# Fitting a nanobody to GFA

The surface our nanobody covers is a patchwork of strands and loops, where valines, methionines and a tyrosine lie among arginines and acidic side chains. It belongs to GFA, the glutathione-dependent formaldehyde-activating protein from Gammaproteobacteria.

Here is the target: MQTASCNCGQLSLSVSGEPIRVSVCHCNACQKRTGSAFGVQARYPLKQVTFTGVSHHYQRVGDDGATITFKFCPHCGGNLWFTMDVMPDVVAIPLGNFADDAVHKSQLAAPSVVVYQDRCHDWVKLEGIDEVYD

And here is our starting binder: QVQLVETGGGLVQPGGSLRLSCTASGFKHPILLETWYRQAPGKQRELVAVIIVDIRLTNYTDSVRGRFTISRDNTKNMVYLQMNSLKPEDTAVYYCNVGKEGSWGQGTQVTVSS

Here is the predicted structure of the unmutated complex.
């Protein structure tokens, strides 16, 4: 069992079992969401996740009409997970939210896929990637 | 520039099968989220199936779950919708969508009648 939390700890979750997949996304929305050069998220079946604490949400609608709902801590602002309406039984968890979990770091859920590679900063290089999409 | 062409529709008896194809061209990169929608006369366009390539997941609206299968050939940028056990209520124009402005094709008519 592995745990993720926001910076203040008020919003947290625990996961059991293995993630479906870990991905890197270089799209502009993921850069803005994270305030970083790219987003990295692990996806789990909802039934493997237990949530604790109070969350607020933000929704955006993509070009294809799919709605993405982001859950964040109202105290510290951390985005702890997000979901898509077209995949309601799957939870995406930004990988950095596991930063305090020693088991997660030792097992290192490395990303295997990169999307929006054409938005990647020139100075970023990732190893161990099986699939790359622009 | 992005062009989508839906094919494979037609007239079929209840219980029959059809396979729809969506051919995409004009992309400089692969499409990761692809959907099939349908619109029956006098009704709103509704989601039928979705495939998200980078996480290797599919989902379906409840009325088609277990009967329809979405799949993709990444080498050809083609998306398929295999429709089995067709019912009269599946009658509609079917559209594929790839998440970009102007990504709607003309659709393909599916008619299920005895």
């Amino acid at each position: 069992m592995q745990t993720a939390s926001c910076n203040c700890g008020q919003l947290s979750l625990s996961v059991s079992g293995e993630p479906i997949r870990v991905s890197v996304c270089h799209c502009n929305a993921c850069q803005k969401r994270t305030g970083s050069a790219f987003g990295v998220q692990a996806r789990y079946p909802l039934k493997q996740v237990t949530f604790t604490g109070v969350s607020h949400h933000y929704q955006r609608v993509g070009d294809d009409g799919a709605t993405i709902t982001f859950k964040f801590c109202p105290h510290c602002g951390g985005n702890l997970w997000f979901t898509m309406d077209v995949m309601p039984d799957v939870v995406a968890i930004p990988l950095g939210n596991f930063a305090d979990d020693a088991v997660h770091k030792s097992q290192l859920a490395a990303p295997s896929v990169v999307v929006y590679q054409d938005r990647c900063h020139d100075w970023v290089k990732l190893e161990g990637i099986d699939e790359v999409y622009d | 520039q992005v062009q989508l062409v839906e094919t494979g529709g037609g007239l079929v008896q209840p219980g029959g099968s059809l396979r729809l194809s969506c051919t995409a061209s004009g992309f400089k990169h692969p499409i990761l989220l692809e959907t099939w929608y349908r619109q029956a006369p006098g009704k709103q366009r509704e989601l039928v199936a979705v495939i998200i390539v980078d996480i290797r997941l599919t989902n379906y609206t409840d009325s088609v779950r277990g009967r329809f299968t979405i799949s993709r050939d990444n080498t050809k940028n083609m998306v398929y919708l295999q429709m089995n056990s067709l019912k009269p209520e599946d009658t509609a124009v079917y559209y594929c969508n790839v998440g970009k402005e102007g990504s709607w094709g003309q659709g393909t008519q599916v008619t299920v009648s005895s």

We number each chain sequentially, without an antibody scheme. Every structure and binding effect we discuss comes from computation rather than experiment.

At the start, the binder's CDR1 loop rests on target D64, V115 and Y133. CDR2 covers target M84, V86 and M87 and reaches the charged R21, R43 and E131. Each design is built on the running best and compared with it.

## L32S

We begin in CDR1 with L32S, and the modelled interface improves greatly. Serine touches target V115 and Y133, just as leucine does, but its neighbors change. Binder H29 settles against target V132 and Y133, and the backbone of binder K28 hydrogen-bonds to target D134, while binder R56 and L57 give up some packing. The smaller side chain may let CDR1 sit closer. This becomes the running best.

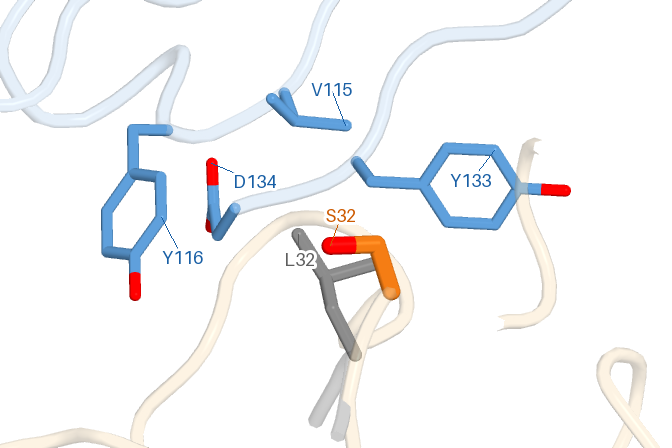
L32S beside target V115, Y116, Y133 and D134, with the old side chain gray, the new one orange and target residues blue. These views use one predicted model apiece and draw its polar contacts as dashes; the description keeps to bonds found in a majority of the models.

## F27W, L33V and G99Q

Combining F27W and L33V in CDR1 with G99Q in CDR3 gives a far poorer predicted binder. The tryptophan packs against target D134 and the valine against target D64, both previously glancing contacts. Glutamine, however, lacks glycine's backbone hydrogen bond to target Y116. That loss may matter, though we cannot separate the three mutations.

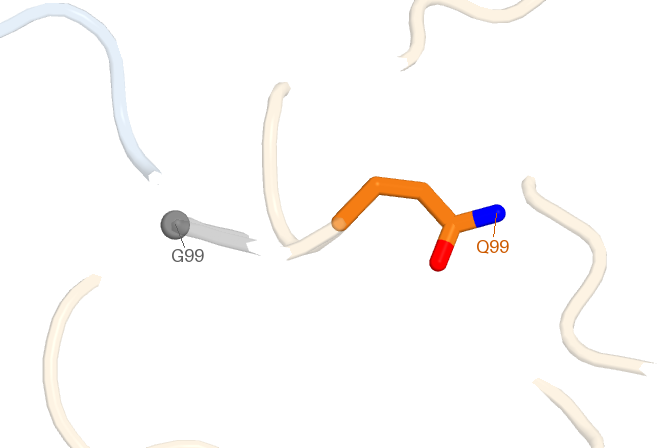
G99Q, with the old binder overlaid on the new pose.

## G99N

With G99N alone, the nanobody is predicted to bind much more weakly. Asparagine leans on target D64, but the bond to target Y116 disappears again, as does the one from binder D54's backbone to target R21. The new packing apparently cannot replace them.

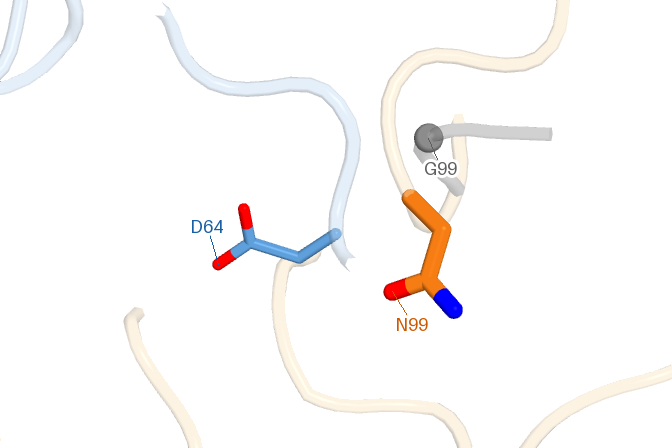
G99N near target D64, with the old binder overlaid on the new pose.

## F27I, P30K and N97D

F27I and P30K in CDR1, together with N97D in CDR3, are computed to be strongly unfavorable. The two CDR1 positions keep their contacts, while the new aspartate draws away from target D64. Binder S32 gains a hydrogen bond to target D134, but binder I31 leaves that residue and binder D54 loses its bond to target R21. No single mutation can take the blame.

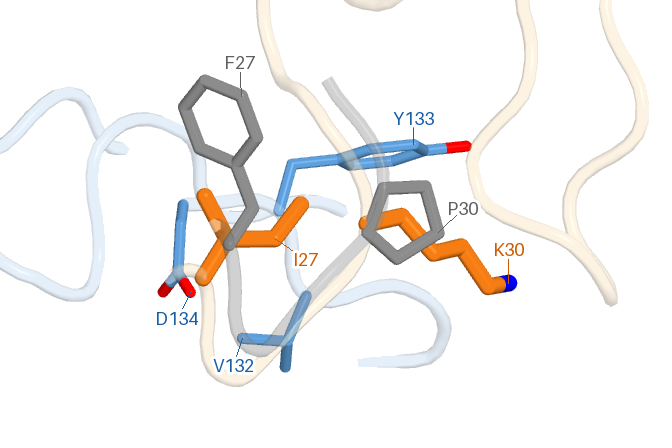
P30K and F27I beside target V132, Y133 and D134.

## E34G

Next is E34G in CDR1, which leaves predicted binding about the same. Neither glutamate nor glycine holds a steady contact with the target. Binder Y37 and N97 gain hydrogen bonds to the target backbone and binder I31 loses its packing, with no net benefit. We keep E34.

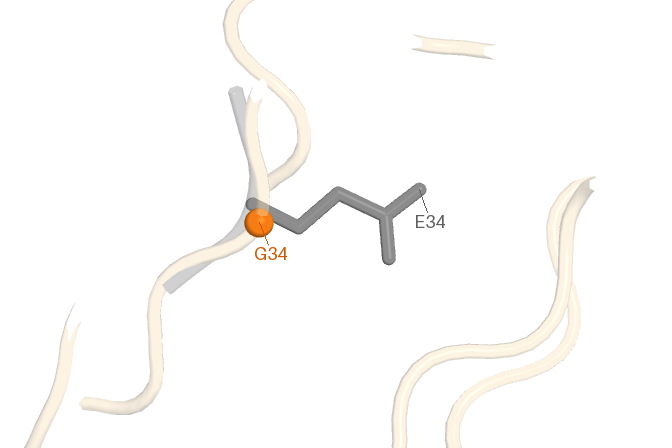
The binder's E34G mutation in close-up.

## P30R

P30R makes the nanobody less likely to bind, by the model. Arginine preserves proline's packing on target Y133 and its backbone bond with target D134, although binder S32 slips off target V115. The contacts explain little here; perhaps proline's rigid ring helps shape CDR1.

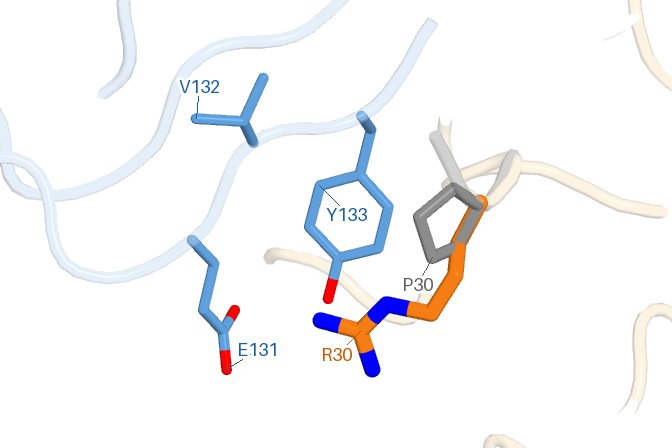
P30R beside target E131, V132 and Y133.

## P30R, S32Y and I55M

When P30R comes with S32Y and the CDR2 mutation I55M, the modelled interface deteriorates sharply. Positions 30 and 32 keep their partners, and methionine extends beyond target R43 to I20 and R21. Binder D54 gains a salt bridge to target R21 but leaves target V115, and binder I31 leaves target D134. Renewed bulk at 32 is a plausible cause, though this design does not isolate it.

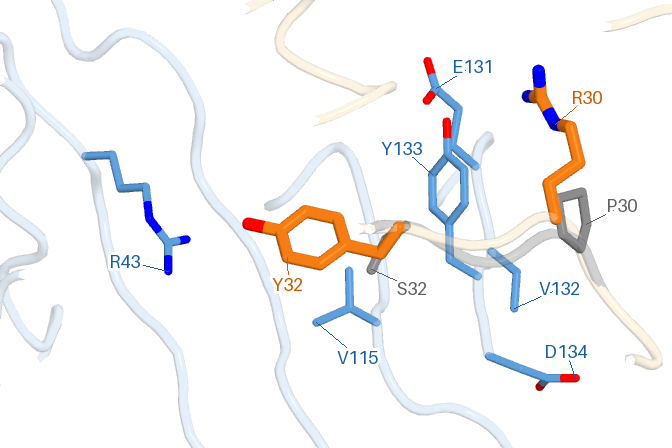
S32Y and P30R among target R43, V115 and E131 through D134.

## N97D

On its own, N97D yields a poorer predicted binder. Asparagine packs against target D64, whereas aspartate only grazes target D63. We have put a negative charge beside two others, so repulsion is a reasonable inference.

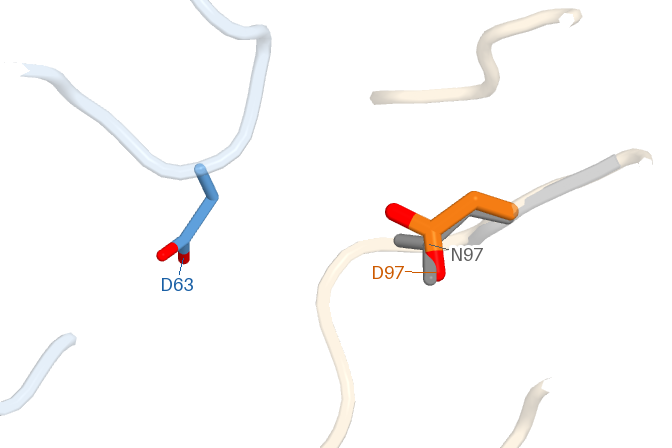
N97D near target D63, with the old binder overlaid on the new pose.

## H29G

Back in CDR1, H29G is computed to be unfavorable. Histidine lies against target V132, Y133 and D134, hydrogen-bonding to the last through both side chain and backbone. Glycine keeps only the backbone bond, so the missing ring probably explains the cost.

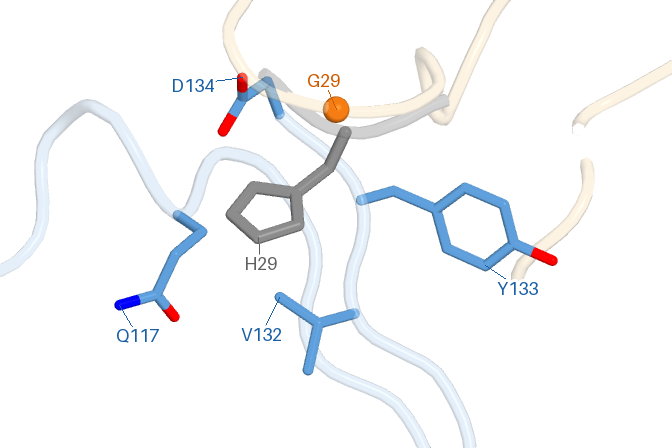
H29G beside target Q117, V132, Y133 and D134.

## H29T, V50L and R56N

Now we pair H29T with V50L and R56N in CDR2, and the model finds binding far less likely. In the running best, these positions respectively hold target V132 through D134, touch target V86 and form a salt bridge with target E131. The variant cannot be placed reliably, so we cannot say which contacts survive.

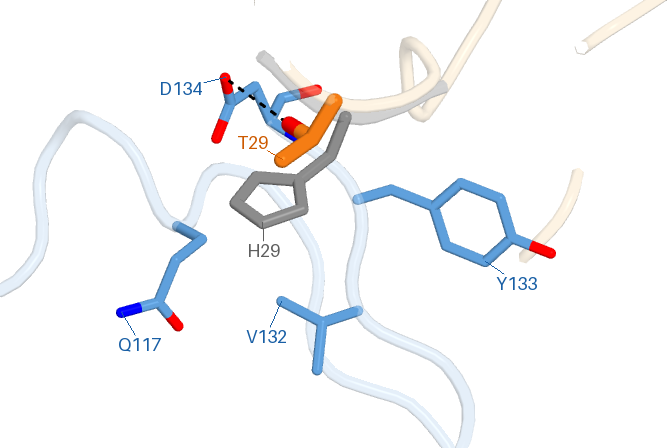
H29T with target Q117, V132, Y133 and D134.

## G99L

The G99L design is predicted to bind more weakly. Leucine packs against target Y116, but glycine's backbone hydrogen bond to that residue is gone. Hydrophobic contact seems an inadequate substitute here.

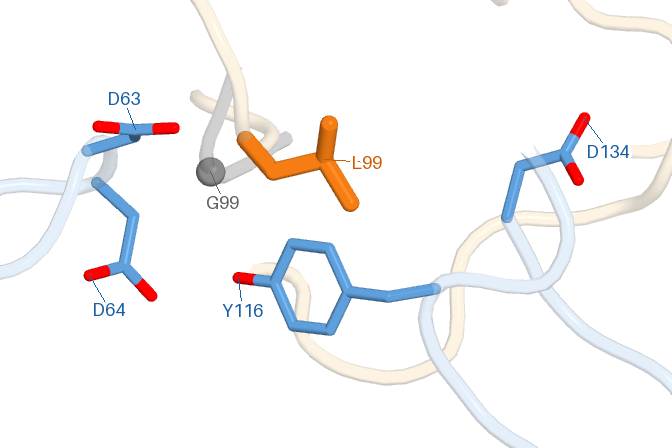
G99L among target D63, D64, Y116 and D134.

## L33P, R56E and T58P

L33P in CDR1, with R56E and T58P in CDR2, produces a much poorer predicted binder. Beforehand, binder L33 and T58 only brush the target, while R56 pairs with target E131. The new pose is too uncertain to read. Glutamate might repel target E131, and either proline might distort the binder's backbone.

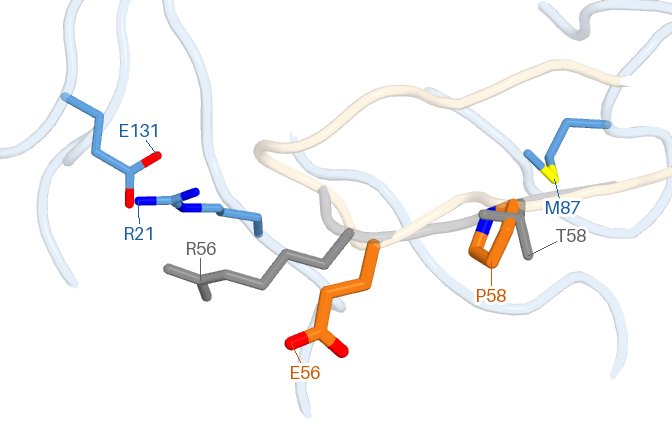
R56E and T58P near target R21, M87 and E131, with the variant overlaid on the earlier pose.

## R56N

With R56N by itself, the modelled interface deteriorates. Asparagine removes a positive charge near target R21, but also the salt bridge to target E131. Among other shifts, binder I55 gains packing and binder D54 loses its bond to target R21. The salt bridge appears to be worth the nearby repulsion. Our running best still carries only L32S.

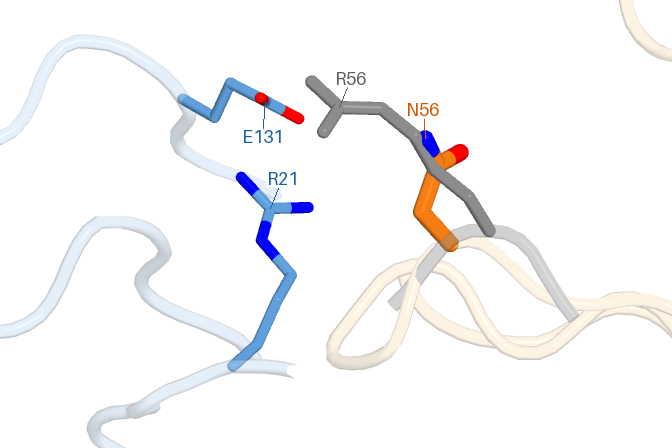
R56N beside target R21 and E131.

## V53S

V53S, also in CDR2, is predicted to bind more tightly. Valine and serine both rest on target Y133, so that contact does not explain the gain. A smaller residue may simply fit more easily beside the ring. We carry V53S forward.

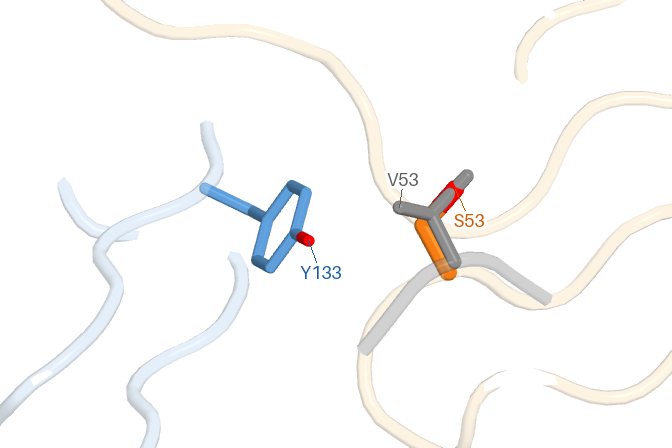
V53S beside target Y133.

## D54S

One position along, D54S makes little difference to predicted binding. Serine gives up the salt bridge to target R43 and the packing on V115, yet keeps the backbone bond to target R21 and still touches V113 and Y133. The charge therefore looks dispensable. The running best is unchanged.

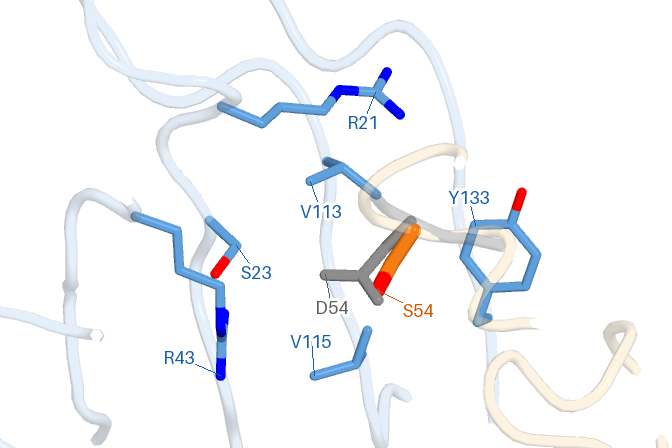
D54S among target R21, R43, V113, V115 and Y133.

## H29G, S53A and D54S

Together, H29G, S53A and D54S are computed to be roughly neutral. Glycine sheds histidine's side-chain contacts, serine loses the salt bridge to target R43, and binder K28 loses its bond to target D134. Positions 53 and 54 stay on target Y133, and binder L57 gains target I20. The contacts do not settle why H29G, unfavorable earlier, is tolerated here. We leave this design behind.

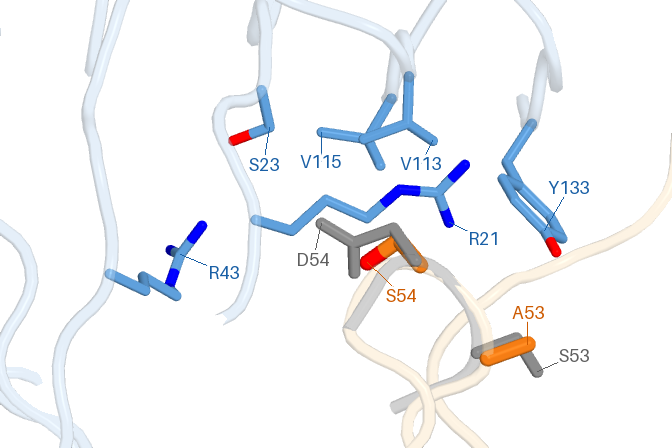
D54S and S53A among target R21, R43, V113, V115 and Y133.

## D54S, N97Y and G99N

Joining D54S to N97Y and G99N gives a better predicted binder. Serine keeps the backbone bond to target R21. Tyrosine takes over the packing on target D64, which gains a hydrogen bond from binder framework residue Y37. Binder K100 also escapes the like charge of target R119.

Notice position 99. In the running best, glycine by now only skims the target, while the new asparagine makes the backbone bond to target Y116 that it failed to make earlier. Its effect seems to depend on its surroundings. We keep all three mutations and credit them as a set.

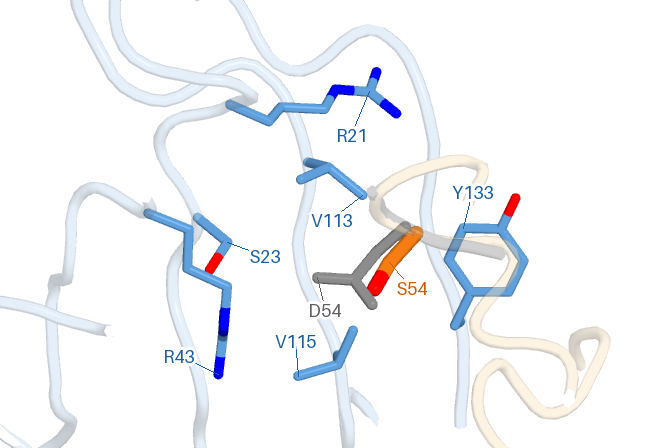
D54S beside target R21, R43, V113, V115 and Y133.

## L32S, V53S, D54S, N97Y and G99N together

These five mutations make our best design overall. Its interface is confidently modelled, and it is a far better predicted binder than the start.

Its sequence is: QVQLVETGGGLVQPGGSLRLSCTASGFKHPISLETWYRQAPGKQRELVAVIISSIRLTNYTDSVRGRFTISRDNTKNMVYLQMNSLKPEDTAVYYCYVNKEGSWGQGTQVTVSS

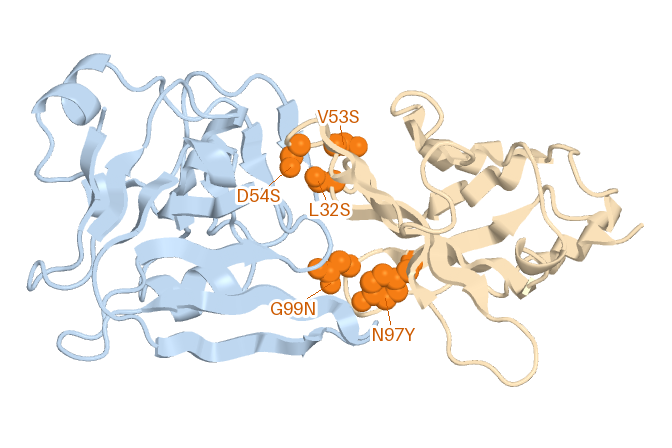
The whole final complex, with the target pale blue, the binder pale orange and the mutated side chains as orange spheres.

So what does this target want? The predictions favor a CDR1 lying along target V132, Y133 and D134, with histidine at binder position 29, proline at 30 and a small serine at 32. In CDR2, they favor serine at 53, a backbone bond from 54 to target R21, and arginine at 56 facing target E131. Binder V50, I52 and L57 provide hydrophobic cover for target M84, V86 and M87, although none is tested alone.

In CDR3, the favored arrangement has an uncharged residue at 97 against target D64, joined by binder Y37 and W104, along with a backbone bond from 99 to target Y116 and a salt bridge from binder K100 to target D118. The predictions argue against bulk at 32, a long basic side chain at 30, an acid at 97, removing the arginine at 56, and substitutions at 99 that cost the backbone its hydrogen bond.